Changing a nanobody against an FtsK/SpoIIIE cell division protein

The target, the Actinomycetota cell division protein FtsK/SpoIIIE or possibly one domain of it: MSLLEFWPDYGPGPLLTEDGKPADLQSLGLSGELVEELECWNGQYAEEKIPVDGNGDSAWLGEGRSLLLRTRDALACDVEVVVTEPWWGEDPT

The starting nanobody: QVQLQESGGGLVQPGGSLRLSCAASGSPIRLYVMGWYRQPPGKQREWVATITRFGLATYADSVKGRFAISRDNAKNTVYLQMNDLKPEDTAVYYCNAKRLRKDSWGQGTQVTVSS

Predicted structure:
């Protein structure tokens, strides 16, 4: 079982490997369209989008939640994607 | 694999202050929830403070208002500022880093609060 973290950030993302490096999205078997959507969405990341001291950017957060689910559906069954923050619509790991 | 090394412990009088440091290597701390725990003499290790990857700090009731956890991701270091120290704060203090249900621990630094 391979484990990835859903973690948008500056630079490549939004998936990290277990050792904290950006996962190569092209190598995960995702469609080119989904890879583009993930990269474009991650490229919009800024710290104020995260709801630490406020509501963050609700539209961007909602797009992220949708992309998380679509990515899980597209990945091989032996690849698990986890969240580590509470704002992705599920309990964090 | 992140490696953690605490420093800044020592002997201090009641009411005094100390600042503990936890230097990390092998991995950037920005990826980890960081924390401090302590083990008083003859007692089990207990939680003291946690700081999320985005800087949100929480504290045990026994230290609220006296201790402050902070992180400096650029220096790969976490701090515990301890003010108004009391004899019951005497313990070995451990730095903790948590990612993906895995914990990493430092070796600990002794804090002794005594006259």
């Amino acid at each position: 079982m391979s484990l990835l973290e859903f973690w948008p950030d500056y630079g490549p993302g939004p998936l990290l490997t277990e050792d904290g490096k950006p996962a190569d999205l092209q190598s995960l078997g995702l469609s080119g369209e989904l890879v583009e959507e993930l990269e474009c969405w991650n490229g919009q990341y800024a710290e104020e989008k995260i709801p630490v001291d406020g509501n963050g950017d609700s539209a961007w957060l909602g797009e992220g939640r949708s992309l998380l689910l679509r990515t899980r559906d597209a990945l091989a069954c032996d690849v698990e994607v986890v969240v580590t923050e509470p704002w992705w619509g599920e309990d964090p790991t | 694999q992140v490696q953690l090394q605490e420093s800044g412990g020592g002997l201090v009088q009641p009411g005094g202050s100390l600042r503990l440091s936890c230097a990390a290597s092998g991995s950037p701390i920005r990826l980890y929830v960081m924390g401090w725990y302590r083990q008083p003499p003859g007692k089990q290790r207990e939680w003291v403070a946690t700081i999320t990857r985005f800087g949100l700090a929480t504290y045990a009731d026994s230290v609220k208002g006296r201790f402050a956890i902070s992180r400096d991701n650029a220096k790969n270091t976490v701090y515990l500022q301890m003010n108004d120290l009391k004899p019951e704060d005497t313990a070995v203090y451990y730095c903790n880093a948590k990612r993906l249900r895995k914990d990493s621990w430092g070796q600990g630094t002794q804090v002794t609060v005594s006259s």

The site was largely acidic, with a hydrophobic patch formed by the target's Trp7, Ile50, Val52 and Trp87. The nanobody's CDR2 covered that patch and reached Glu5 and Glu85, CDR3 met Glu5, Thr17, Glu18 and Thr93, and CDR1 lay against Gly20. Numbering is sequential along each chain, rather than by an antibody scheme. All structures and binding effects here were computed, not observed. Each round changed the best design so far, called the parent.

Round one made R99Y+R101S in CDR3. Arg99 had formed a salt bridge with the target's Glu5 and hydrogen bonds to the backbone of Thr17 and Glu18, while Arg101 rested on Thr93. The variant ranked lower and had no reliable pose. Removing two positive charges beside an acidic surface was a plausible cause, though their shares could not be separated.

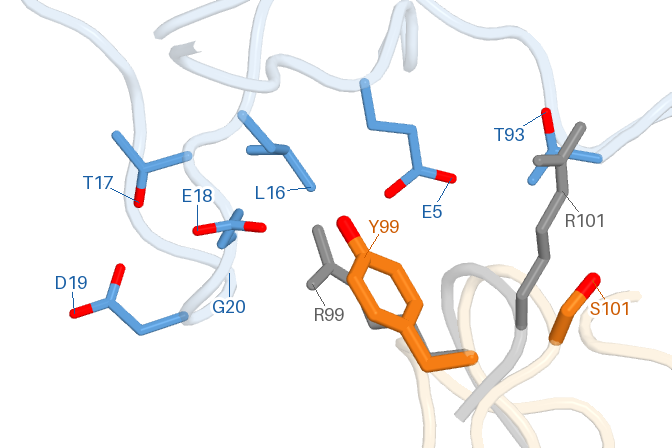
R99Y+R101S overlaid on the parent's pose near Glu5, Glu18 and Thr93, with old side chains gray, new ones orange and target residues blue. These views use one predicted model apiece and draw its polar contacts as dashes; some don't hold up in repeat predictions, and the text doesn't count them.

Round two tried R53S+L100Y. In CDR2, Arg53 had paired with the target's Glu5 and Glu85, leaned on Trp7 and hydrogen-bonded to Thr84; in CDR3, Leu100 lay against Glu18. The pair was predicted to impair binding, and the nanobody could not be placed with confidence. Lost salt bridges or a bulky tyrosine might have been responsible.

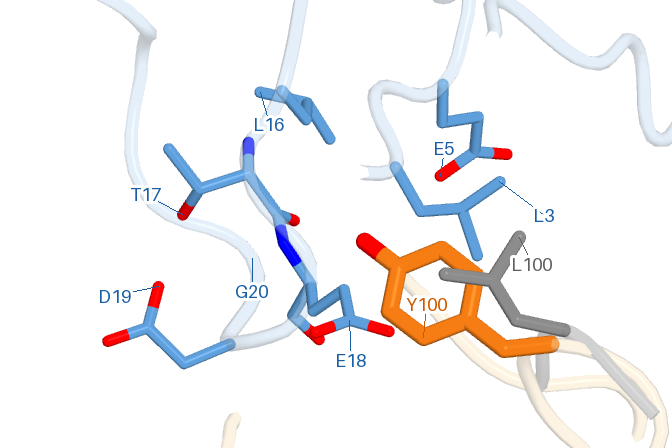
L100Y overlaid on the parent's pose near the target's Leu3, Glu5 and Glu18.

R30H+R99K came next, replacing a CDR1 arginine that grazed the target's Trp7 and Asp9, along with the arginine that held Glu5. This ranked lower, without a dependable pose. Lysine keeps the charge but lacks arginine's flat, multi-donor guanidinium, so it may have been unable to hold Glu5 and the backbone together.

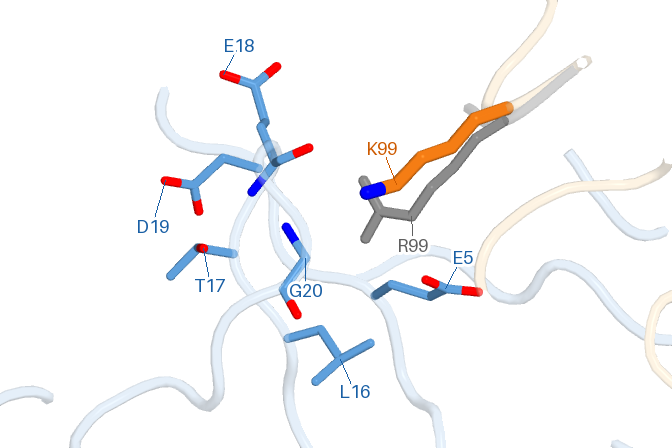
R99K overlaid on the parent's pose beside the target's Glu5, Thr17 and Glu18.

Round four made F54R+L100I. Phe54 in CDR2 had sat among the target's Trp7, Ile50, Val52, Glu85 and Trp87, and Leu100 against Glu18. The variant ranked higher and became the parent. Arg54 kept all that packing except Trp87, hydrogen-bonded to Tyr45 and the Pro8 backbone, and took over the Glu85 salt bridge from the binder's Arg53. Its long stem and charged tip seemed suited to a hydrophobic pocket with a polar rim. Ile100 packed against Leu3 and Val82, and the binder's Arg101 gained a salt bridge with Glu80, so either change could have contributed.

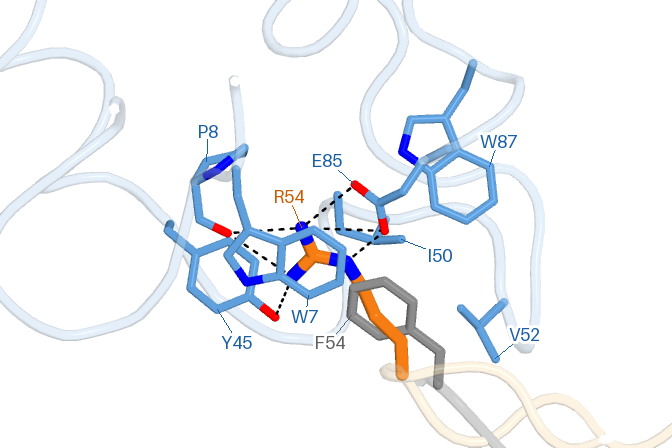
F54R among the target's Trp7, Pro8, Tyr45, Ile50 and Glu85.

In round five, L56S+R99D altered a CDR2 leucine that brushed the target's Val52 and the arginine paired with Glu5. The design ranked far lower, with no credible pose. Aspartate would face like charges at Glu5 and Glu18, a likely penalty, although the serine may also have mattered.

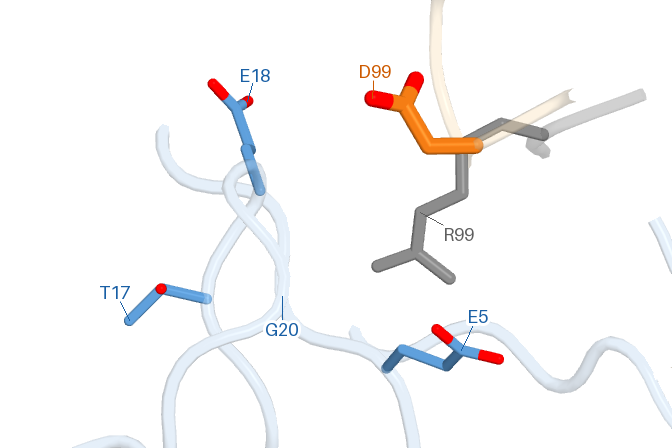
R99D near the target's Glu5, Thr17 and Glu18.

Round six tested R54N alone, replacing the side chain that linked the target's hydrophobic patch to Pro8, Tyr45 and Glu85. It was predicted to impair binding severely, and no trustworthy pose emerged. Short, neutral asparagine presumably offered neither the packing of phenylalanine nor the reach and charge of arginine.

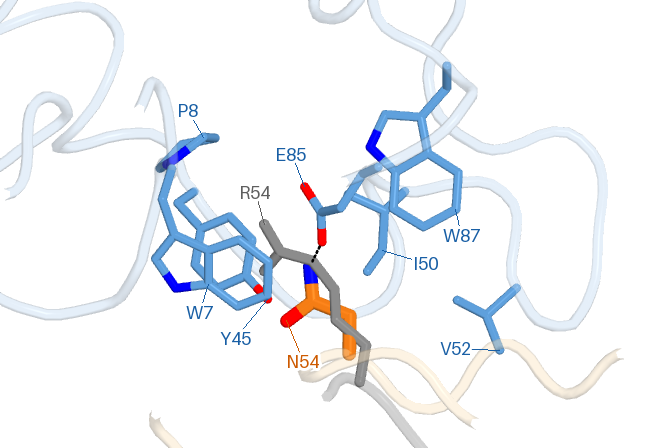
R54N beside the target's Trp7, Tyr45 and Glu85.

Round seven combined R30H+K98N. Arg30 now only skimmed the target's Gly20, and Lys98 in CDR3 had no stable target contact. The pair ranked higher and was kept. Neither new residue touched the target consistently, and the binder's Leu31 lost its packing on Gly20, so contacts did not explain the gain. Tolerance of His30 here pointed toward Lys99 as the problem in round three.

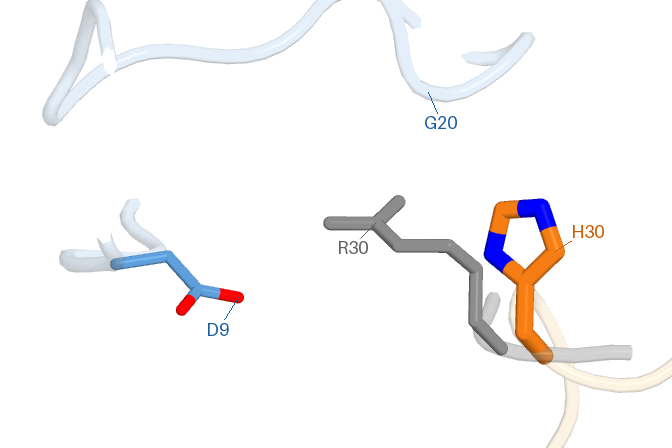
R30H near the target's Asp9 and Gly20.

With I29F+R53G, round eight changed a CDR1 isoleucine lacking steady target contacts and the arginine that still engaged the target's Glu5 and Trp7. Binding was predicted to improve, and both changes were carried forward. Phe29 made no lasting contact and Gly53 only grazed Trp7, but the binder's Leu31 now packed on Trp7 and Leu16, and Leu56 on Trp87. Arg54 lost its packing on Glu85, and Arg99 its bond to Thr17. Removing a large side chain may have let the loops settle closer, or Phe29 may have reshaped CDR1.

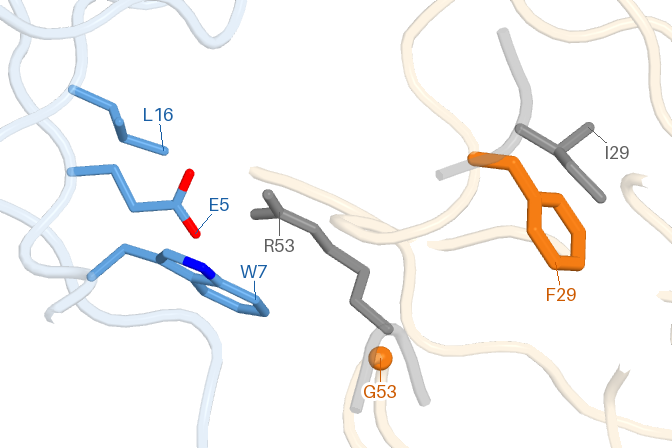
I29F+R53G near the target's Glu5, Trp7 and Leu16.

Round nine made V33N, at a CDR1 valine in light contact with the target's Thr84. This ranked higher and became the parent. Asn33 hydrogen-bonded to the Thr84 backbone, and the binder's Arg54 gained a salt bridge with Asp9. The amide probably satisfied a backbone group that valine could not.

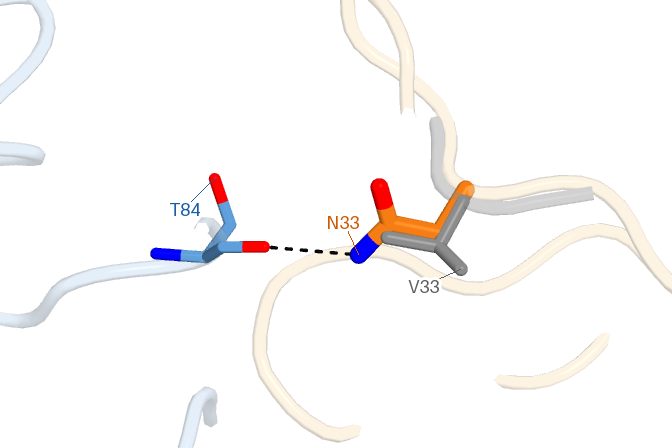
V33N beside the target's Thr84.

Round ten tried L31I+R101Y. Leu31 had lain against the target's Trp7, Leu16 and Gly20, while Arg101 paired with Glu80 and rested on Thr93. The variant ranked lower. Ile31 missed Gly20, and Tyr101 packed on Leu3, Glu80 and Thr93 but held Glu80 by a hydrogen bond instead of a salt bridge. Arg54 gained packing but lost Asp9; the binder's Thr52 left Pro86, and Ile100 lost its backbone bond to Thr93. Extra packing apparently did not repay these losses.

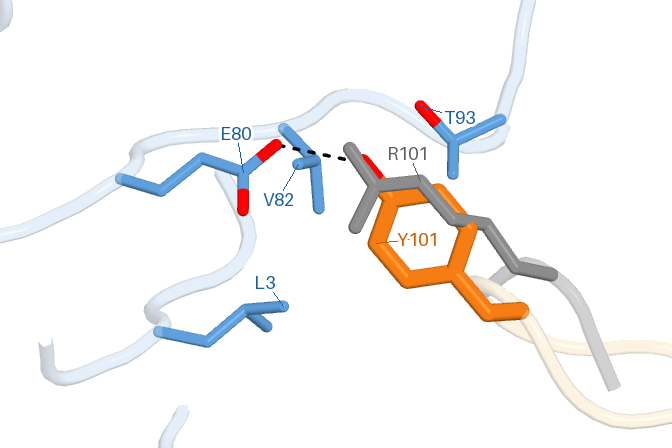
R101Y among the target's Leu3, Glu80, Val82 and Thr93.

In round eleven, G53D added a side chain where glycine had just brushed the target's Trp7. The change was predicted to impair binding. Asp53 hydrogen-bonded to Trp7, and the binder's His30 and Arg54 gained packing, but the new carboxylate pressed against Glu85. Repulsion there probably outweighed the gains.

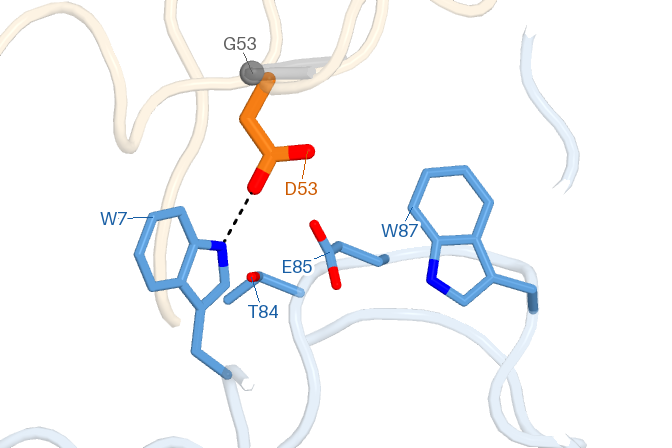
G53D near the target's Trp7 and Glu85.

Round twelve made L31Q+G53D, changing the leucine on the target's Trp7, Leu16 and Gly20 as well as the glycine by Trp7. It ranked far lower and gave no convincing pose. The drop exceeded that for G53D alone, suggesting that polar glutamine suited this hydrophobic contact poorly.

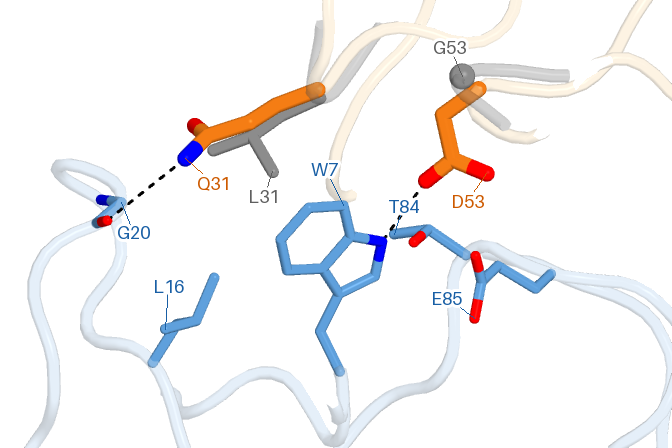
L31Q+G53D near the target's Trp7, Leu16, Gly20 and Glu85.

R54F+G55P followed in round thirteen. Arg54 had packed on the target's Trp7, Tyr45 and Ile50 and bonded to Pro8, Asp9, Tyr45 and Glu85; Gly55 lightly touched Val52. Predicted binding was greatly impaired, and the pose was uncertain. Phenylalanine had served in the starting design but could not supply those polar bonds, and proline may have distorted CDR2.

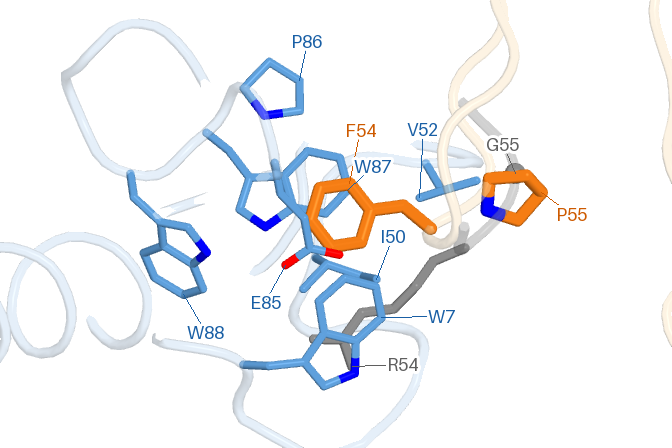
R54F+G55P overlaid on the parent's pose near the target's Trp7, Val52 and Glu85.

Round fourteen tested L31V+L56I, at one leucine on the target's Trp7, Leu16 and Gly20 and another on Val52 and Trp87. The design ranked lower. Ile56 kept both partners, but Val31, like Ile31 earlier, missed Gly20. The binder's His30 gained contacts with Trp7 and Asp9, while Asn33 lost Thr84, Thr52 lost Pro86 and Arg54 lost Asp9. Branching close to the backbone may have shifted the loops.

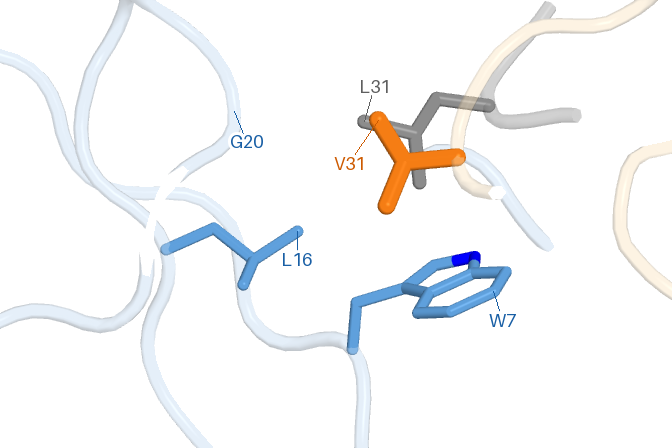
L31V beside the target's Trp7, Leu16 and Gly20.

Round fifteen made R54E+G55A, replacing the arginine paired with the target's Asp9 and Glu85 and the glycine near Val52. The variant ranked far lower, with no reliable placement. Glutamate would turn two salt bridges into repulsions, the likeliest cause, although alanine's effect was not isolated.

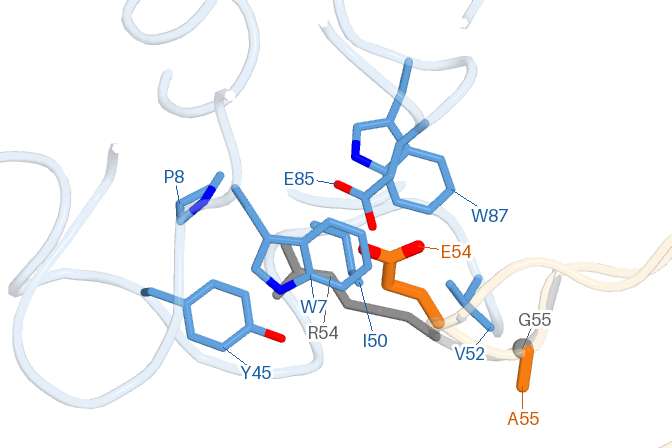
R54E+G55A overlaid on the parent's pose near the target's Trp7, Tyr45 and Glu85.

In round sixteen, P28L+G55I changed a CDR1 proline grazing the target's Asp19 and the glycine grazing Val52. The pair was predicted to impair binding greatly. Leu28 packed on Gly20, which the binder's Leu31 lost, and Ile55 still hardly touched Val52. Such small contact differences did not explain the drop; losing proline or glycine may have disturbed loop shape.

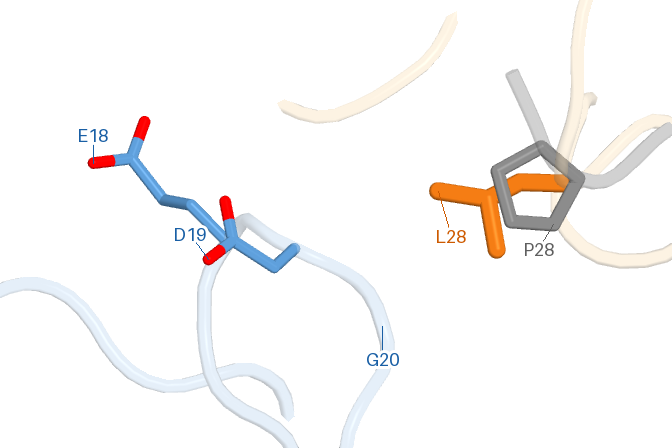
P28L near the target's Glu18, Asp19 and Gly20.

The best design came from round nine and carried I29F+R30H+V33N+R53G+F54R+K98N+L100I. It ranked far higher than the start, with a confidently modelled interface.

Its sequence: QVQLQESGGGLVQPGGSLRLSCAASGSPFHLYNMGWYRQPPGKQREWVATITGRGLATYADSVKGRFAISRDNAKNTVYLQMNDLKPEDTAVYYCNANRIRKDSWGQGTQVTVSS

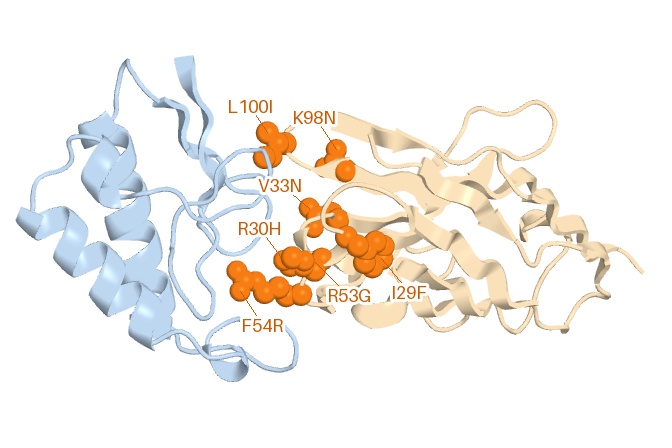
The final complex, with the target pale blue, the nanobody pale orange and side chains differing from the start as orange spheres.

The predictions favored long, positive side chains aimed at this target's acids. Binder position 54 did best with arginine, packing by Trp7 and Ile50 while reaching Asp9 and Glu85. Arg99 held Glu5 and the Thr17 and Glu18 backbone, Arg101 paired with Glu80, and Lys102 with Glu18. Hydrophobic support came from Leu31 on the target's Trp7 and Leu16, Leu56 on Val52 and Trp87, Thr52 on Pro86, and Ile100 on Leu3 and Val82, while Asn33 supplied an amide for the Thr84 backbone.

The predictions disfavored an acid at binder position 53 and a short polar residue at 54. Judging only from combined changes, they also favored keeping Leu31, glycines at 53 and 55, and arginines at 99 and 101, and avoiding acids at 54 and 99.